# Design review: a minibinder for a BolA family regulator

The binder covers a surface where a helix runs beside an exposed strand edge on its target, a BolA family transcriptional regulator from Pseudomonadota. The helix offers hydrophobic and charged side chains, and the strand offers backbone hydrogen bonds. All structures and binding effects here come from a prediction model, so they are plausible estimates rather than measurements.

Target sequence: MDDLTAIENRLRAAFAPESLLLTDDTAAHAGHQGEARGRGHYMLTIVSRRFHGRAMLARHRLVYEALGKMMGEEIHSLRIEALTPEEL

Starting 70-residue binder: MPKVYIYVDVKDMDELFDKLEEKLKELNASKVRVGEIEMVSDTELEVRIVYYSEVLKEEYELVAYVRFVN

The predicted pose of the binder on its target:
Amino acid sequence: MDDLTAIENRLRAAFAPESLLLTDDTAAHAGHQGEARGRGHYMLTIVSRRFHGRAMLARHRLVYEALGKMMGEEIHSLRIEALTPEEL
Amino acid sequence: MPKVYIYVDVKDMDELFDKLEEKLKELNASKVRVGEIEMVSDTELEVRIVYYSEVLKEEYELVAYVRFVN
């Protein structure tokens, strides 16, 4: 199971999200960025009713708690957009 | 973008988030967006948070250098 799938599975289990998009941070890739960049740089957009009533920092806290040890092992850096369905 | 730097020792992620919330309140921060959290080593991480200072009326970046202790 690759790292992206493992991370997605963990997040789906924790948040039952209405929407989940997890991508490698190579989206701005233009050939010259394809080598030797650190691995495990992810951008996450996650939409879940479980974020309702929580300020943005608290939402990030919940995500990092769900990821546990994956921070520092599979994930070197993570950028998160955590929203409720009503905020779309 | 002007920056504010803090250095914190914490025992776990719970304490980290507690201290970040406390600091952001102290800074009169609004419109908080957490950027990247990056593992620098097995026991150190860097957190970048963009916020709007309600006192100074401009955006700032809080850069927290974090060490896990205990």
């Amino acid at each position: 199971m690759d790292d992206l799938t493992a991370i997605e599975n963990r997040l789906r289990a924790a948040f039952a999200p209405e929407s989940l998009l997890l991508t490698d941070d190579t989206a701005a890739h233009a050939g010259h960025q394809g080598e030797a960049r650190g691995r495990g740089h992810y951008m996450l957009t996650i939409v879940s009713r479980r974020f309702h009533g929580r300020a943005m920092l608290a939402r990030h806290r919940l995500v990092y708690e769900a990821l546990g040890k994956m921070m520092g092992e599979e994930i070197h850096s993570l950028r998160i957009e955590a929203l409720t369905p009503e905020e779309l | 973008m002007p920056k504010v730097y803090i250095y914190v020792d914490v025992k776990d992620m719970d304490e980290l988030f507690d201290k970040l919330e406390e600091k952001l309140k102290e800074l009169n921060a609004s419109k908080v967006r957490v950027g990247e959290i990056e593992m620098v080593s097995d026991t150190e991480l860097e957190v970048r948070i963009v916020y709007y200072s309600e006192v100074l009326k401009e955006e700032y970046e809080l850069v927290a250098y974090v060490r896990f202790v205990n």

At the start, the binder's first helix lies against target L57, H60, R61 and Y64. Its second strand pairs with the target's, binder I37 with target L78 and binder M39 with target H76. Every substitution is in the binder, and each variant is compared with the parent, the best design up to that point.

## F17D

F17D makes predicted affinity much lower, and the parent stays. From the first helix, binder F17 rests against target L57, H60, R61 and Y64. With aspartate there, the binder cannot be placed reliably. The likely cause is that a small, charged side chain neither fills the ring's space nor tolerates burial.

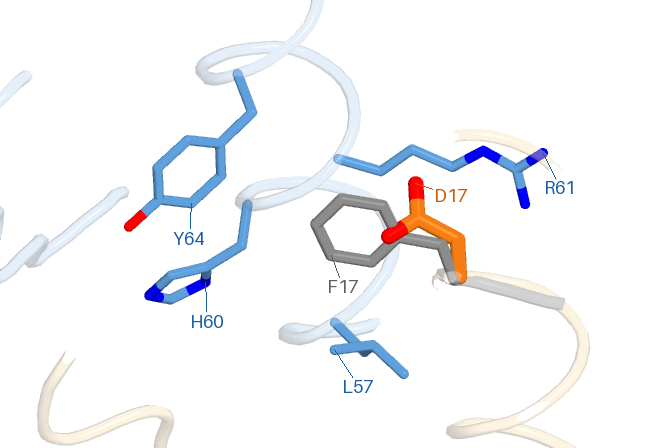
F17D is laid onto the parent's pose, with the old side chain gray, the new one orange, and target L57, H60, R61 and Y64 blue. In every panel, a dashed line is a polar contact in that particular model; only those that persist from model to model count as bonds in the text.

## D18Y and V34I

With D18Y and V34I, predicted affinity is about the same, and neither is kept. Tyrosine gives up the salt bridge from binder D18 to target R61 and finds no stable partner. On the second strand, I34 touches target H60 but no longer L57. Binder E36 gains contact with target R79 while several helix contacts lapse, so gains and losses may offset each other.

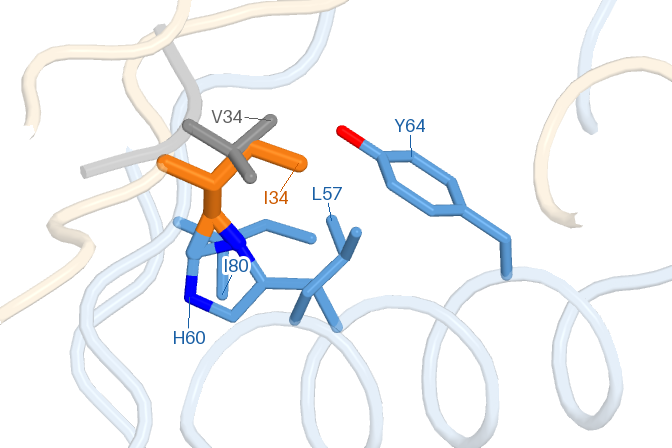
V34I is shown with target L57, H60, Y64 and I80.

## F17I and E38K

Predicted affinity is lower with F17I and E38K, so both are dropped. No dependable binding arrangement emerges. Isoleucine is hydrophobic but lacks the broad ring of F17, while lysine reverses the charge of a strand residue that hydrogen-bonds to target H76. Either could be responsible.

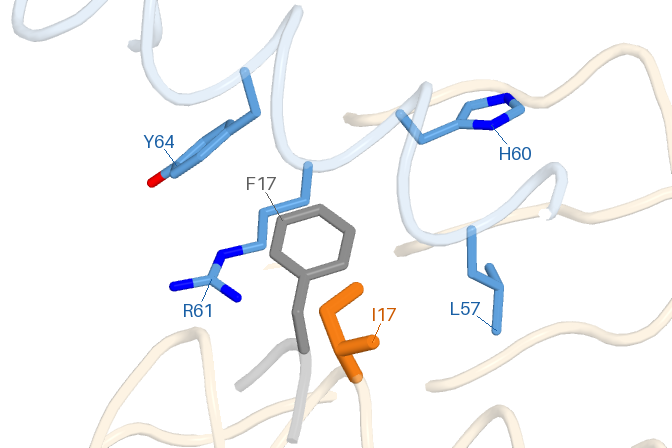
F17I appears beside target L57, H60, R61 and Y64.

## D18N and V34I

D18N with V34I leaves predicted affinity essentially unchanged, and the parent stands. Binder N18 meets target R61 through a hydrogen bond instead of a salt bridge, and I34 lies against target R79 instead of L57 and H60. Together with the D18Y variant, this suggests that the charge at position 18 is dispensable.

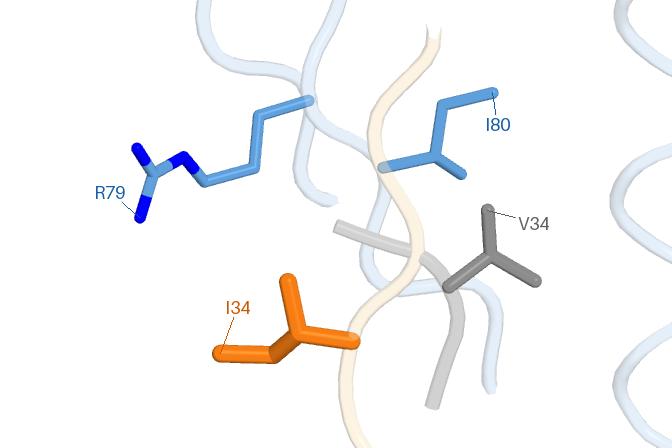
V34I is shown with target R79 and I80, the old binder laid onto the new pose.

## G35L and Y65N

G35L and Y65N give much higher predicted affinity, and this variant becomes the parent. Binder G35, in the second strand, only grazes target L78 and R79. Leucine nestles against target H60 and Y64, and its backbone hydrogen-bonds to that of target I80, extending the strand pairing. Binder V32 also gains contact with target M56 and H60.

Leucine adds nonpolar surface and favors a strand more than flexible glycine does. Binder position 65, in the fourth strand, has no lasting target contact before or after, so G35L is the likelier cause, though it is not tested alone.

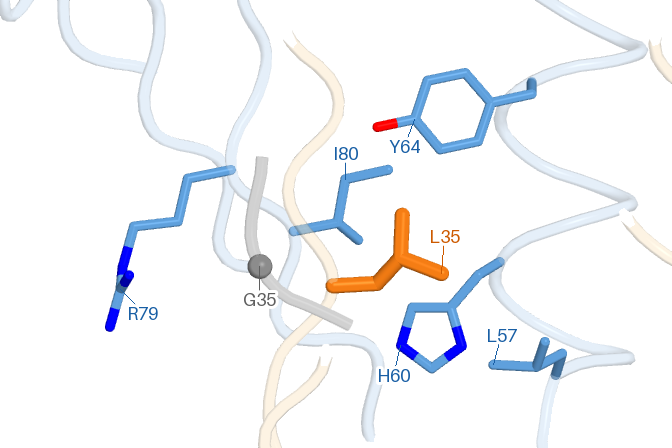
G35L is shown among target L57, H60, Y64, R79 and I80.

## E36R and I37N

E36R and I37N send predicted affinity far lower and are discarded. In the parent, binder E36 lies on target L78 and R79, while I37 pairs with the L78 backbone and contacts target Y64 and M71. The variant has no trustworthy placement. The new arginine may repel target R79, and asparagine puts a polar amide into a hydrophobic contact.

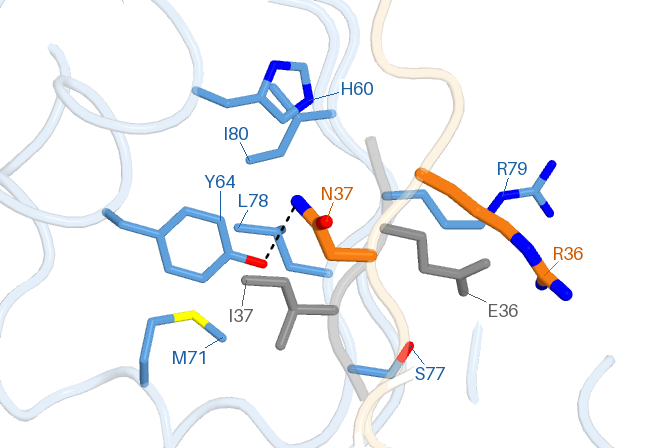
I37N and E36R appear with target H60, Y64, M71, S77, L78, R79 and I80.

## D14E and E38R

Predicted affinity is much lower with D14E and E38R, and the parent is retained. Binder D14, in the first helix, holds target R61 through a salt bridge and a backbone hydrogen bond, whereas the longer glutamate hardly meets it. R38 stays against target S77 but loses the hydrogen bond and packing with H76. Both the helix and strand lose polar contacts, and their shares of the damage cannot be separated.

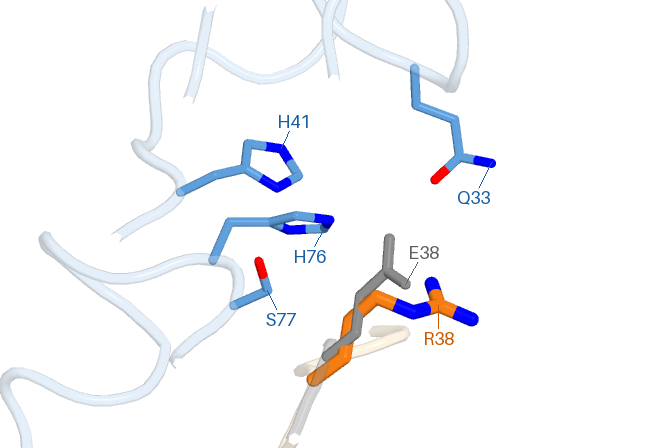
E38R is shown with target Q33, H41, H76 and S77.

## F17W and V32M

The F17W and V32M variant has far lower predicted affinity and is set aside. W17 keeps contact with target L57, R61 and Y64 but loses H60. In the loop before the second strand, V32 touches target M56, L57 and H60, while methionine retains only M56. One or both larger side chains may fit poorly against the target helix.

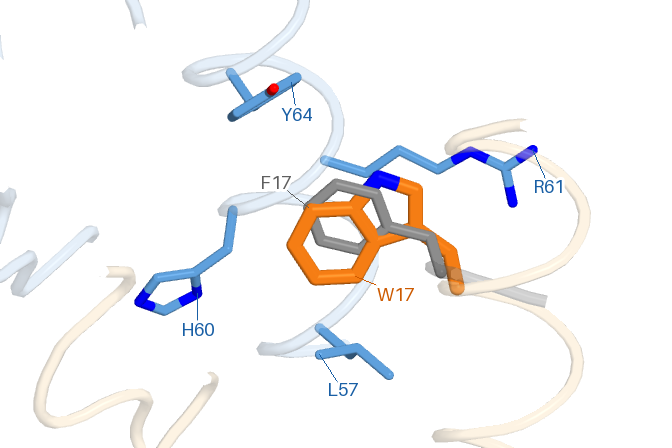
F17W is drawn against target L57, H60, R61 and Y64.

## I49R

On its own, I49R lowers predicted affinity and is not carried forward. From the third strand, arginine preserves isoleucine's contact with target L57 and adds a hydrogen bond to H60. However, binder V32 loses target M56 and H60, and binder D14 loses its backbone bond to target R61. The new bond apparently does not repay the cost of putting a charge into a hydrophobic cluster.

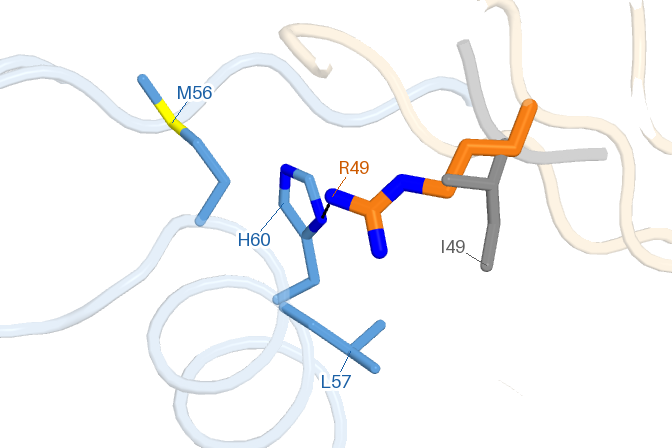
I49R is shown near target M56, L57 and H60.

## V34A

Predicted affinity is higher with V34A, which joins the parent. Binder V34 leans on target R79, whereas alanine only brushes R79, I80 and E81. No new interaction explains the gain. A smaller side chain might let the strands settle together, although the larger isoleucine shows no clear penalty in two paired substitutions on the starting design.

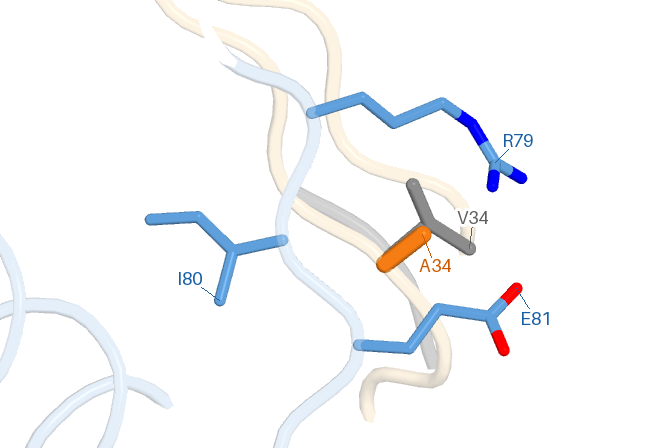
V34A appears beside target R79, I80 and E81.

## K25V and M39Y

K25V and M39Y together raise predicted affinity, and both are kept. On the second strand, Y39 retains methionine's packing with target M71, G72 and H76 and its backbone pairing with H76, though a further hydrogen bond to H76 disappears. In the first helix, K25 has no stable target contact, and valine lightly touches target M56.

Binder E21 now hydrogen-bonds to the backbone of target L57 and A58, near the start of the target helix, where a carboxylate is generally welcome. The gain could come from this or from the tyrosine ring covering the target loop.

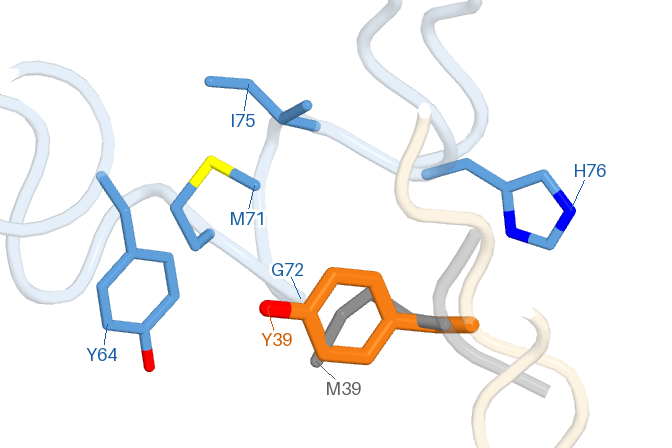
M39Y is shown with target Y64, M71, G72, I75 and H76.

## D14R and D18S

With D14R and D18S, predicted affinity is much lower, so the parent stays. Both binder aspartates form salt bridges with target R61, and neither replacement holds a target contact. Binder L35 and I37 gain contacts with target Y64, without making up the loss. Removing both acids while placing a positive charge near R61 probably accounts for the drop.

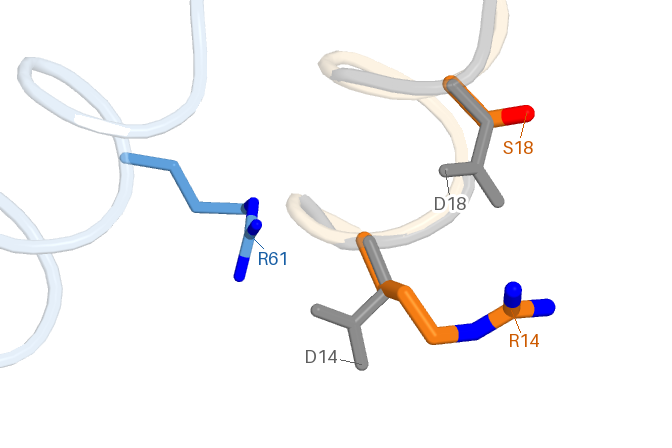
D14R and D18S are drawn with target R61.

## L35M

L35M makes little difference to predicted affinity, and leucine is retained. In this parent, binder L35 contacts target L57 and H60. Methionine loses L57 but keeps H60 and the backbone bond to target I80, and binder F17 regains contact with H60. Another nonpolar side chain seems acceptable while the strand pairing survives.

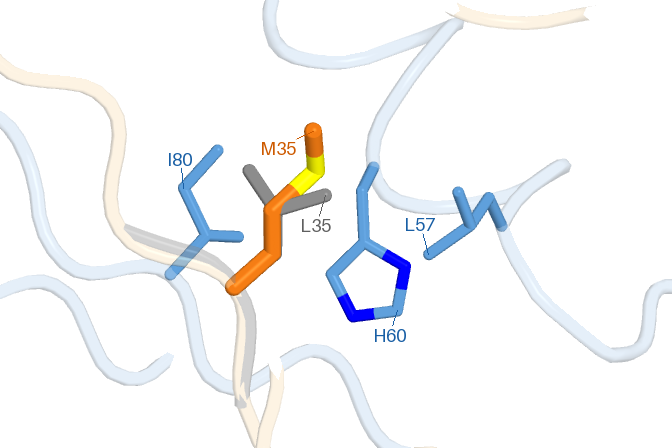
L35M is shown with target L57, H60 and I80.

## D14N

Predicted affinity holds roughly level with D14N, which is not adopted. Asparagine trades the salt bridge with target R61 for a hydrogen bond, and binder E21 loses its bonds to the target backbone. The neutral amide also removes a like-charge pairing with target E65, which may compensate, and binder D18 still supplies a salt bridge to R61.

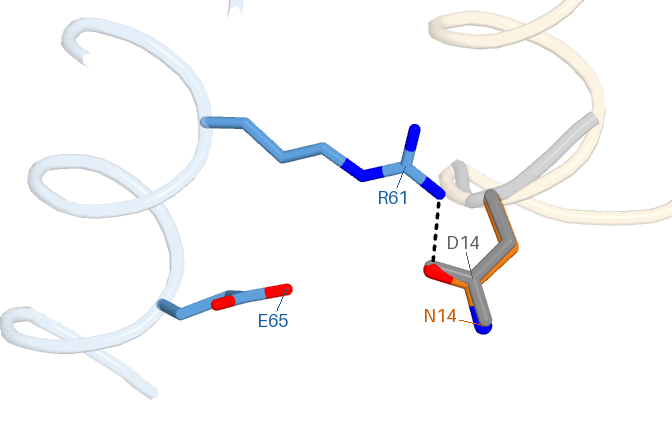
D14N appears with target R61 and E65.

## L35G and E36P

L35G and E36P leave predicted affinity far lower and are rejected. The binder's position on the target becomes uncertain. Glycine removes the side chain that meets target L57 and H60, while proline replaces the glutamate lying on target L78 and R79. Both are poor strand formers, so the pairing with target I80 plausibly fails too.

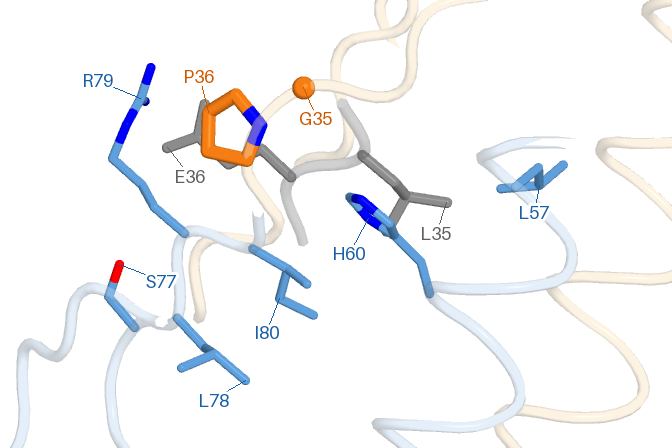
L35G and E36P are shown with target L57, H60, S77, L78, R79 and I80.

## L20K

L20K alone makes predicted affinity much lower, and leucine stays. Both side chains reach target L57 from the first helix. With lysine, however, binder E21 loses its bonds to the backbone of target L57 and A58, and binder L24 loses target M56. Burying a charge beside L57 is probably costly even though the contact persists.

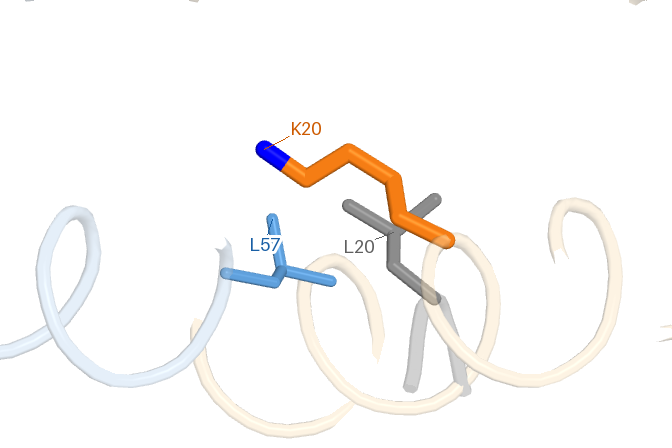
L20K is drawn beside target L57.

## V32Y and L35K

Predicted affinity is far lower with V32Y and L35K, and neither is kept. Binder V32 and L35 both cover target L57 and H60, with V32 also reaching M56. The variant yields no reliable complex. Tyrosine may be too bulky for the loop position, and lysine brings charge where leucine and methionine are tolerated, but their effects are not separated.

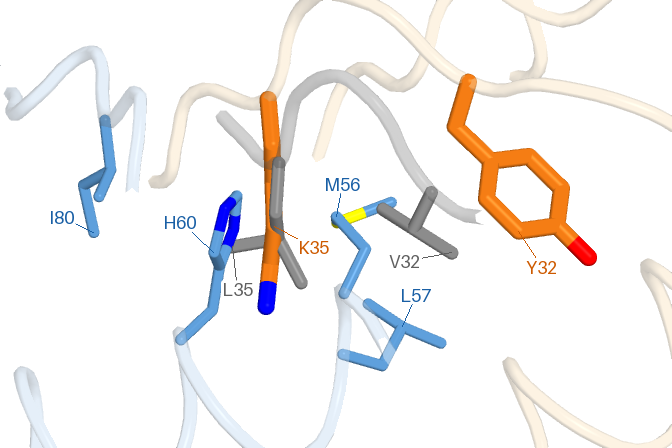
L35K and V32Y appear with target M56, L57, H60 and I80.

## Final design: K25V, V34A, G35L, M39Y and Y65N

The best design overall carries K25V, V34A, G35L, M39Y and Y65N. Its predicted affinity is much higher than that of the starting binder, and its interface is modelled with confidence.

Final sequence: MPKVYIYVDVKDMDELFDKLEEKLVELNASKVRALEIEYVSDTELEVRIVYYSEVLKEEYELVANVRFVN

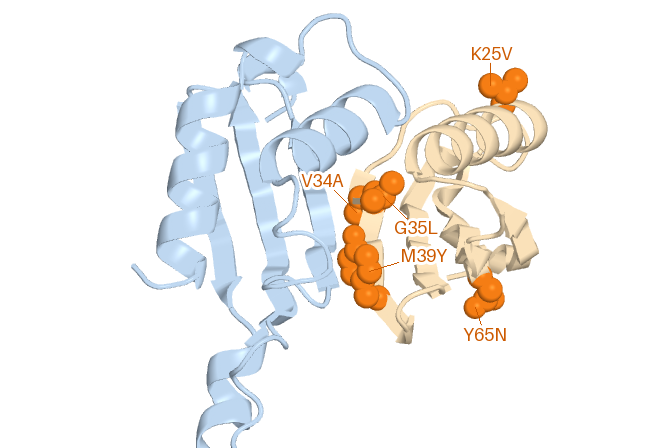
The final complex shows the target in pale blue and the binder in pale orange, with side chains that differ from the start as orange spheres.

The predictions favor a close hydrophobic cover over target L57 and its helical neighbors, built from binder F17, L20, V32, L35 and I49. Phenylalanine fares best at position 17, and leucine or methionine serves at 35. Every variant that puts a charge at one of these positions has lower predicted affinity, as does the one enlarging 17 and 32 together.

Along the strand edge, they favor backbone pairing from binder positions 35, 37 and 39 to target I80, L78 and H76. This goes with a small alanine at 34, isoleucine at 37 and a large side chain such as tyrosine at 39. Glycine or proline within the pairing, a polar residue at 37 and positive charges at 36 or 38 look best avoided, although that evidence comes from paired substitutions.

Finally, the predictions favor polar partners for target R61 at binder positions 14 and 18. Either aspartate can apparently give way to asparagine while the other remains, but losing both and adding a positive charge is the combination to avoid.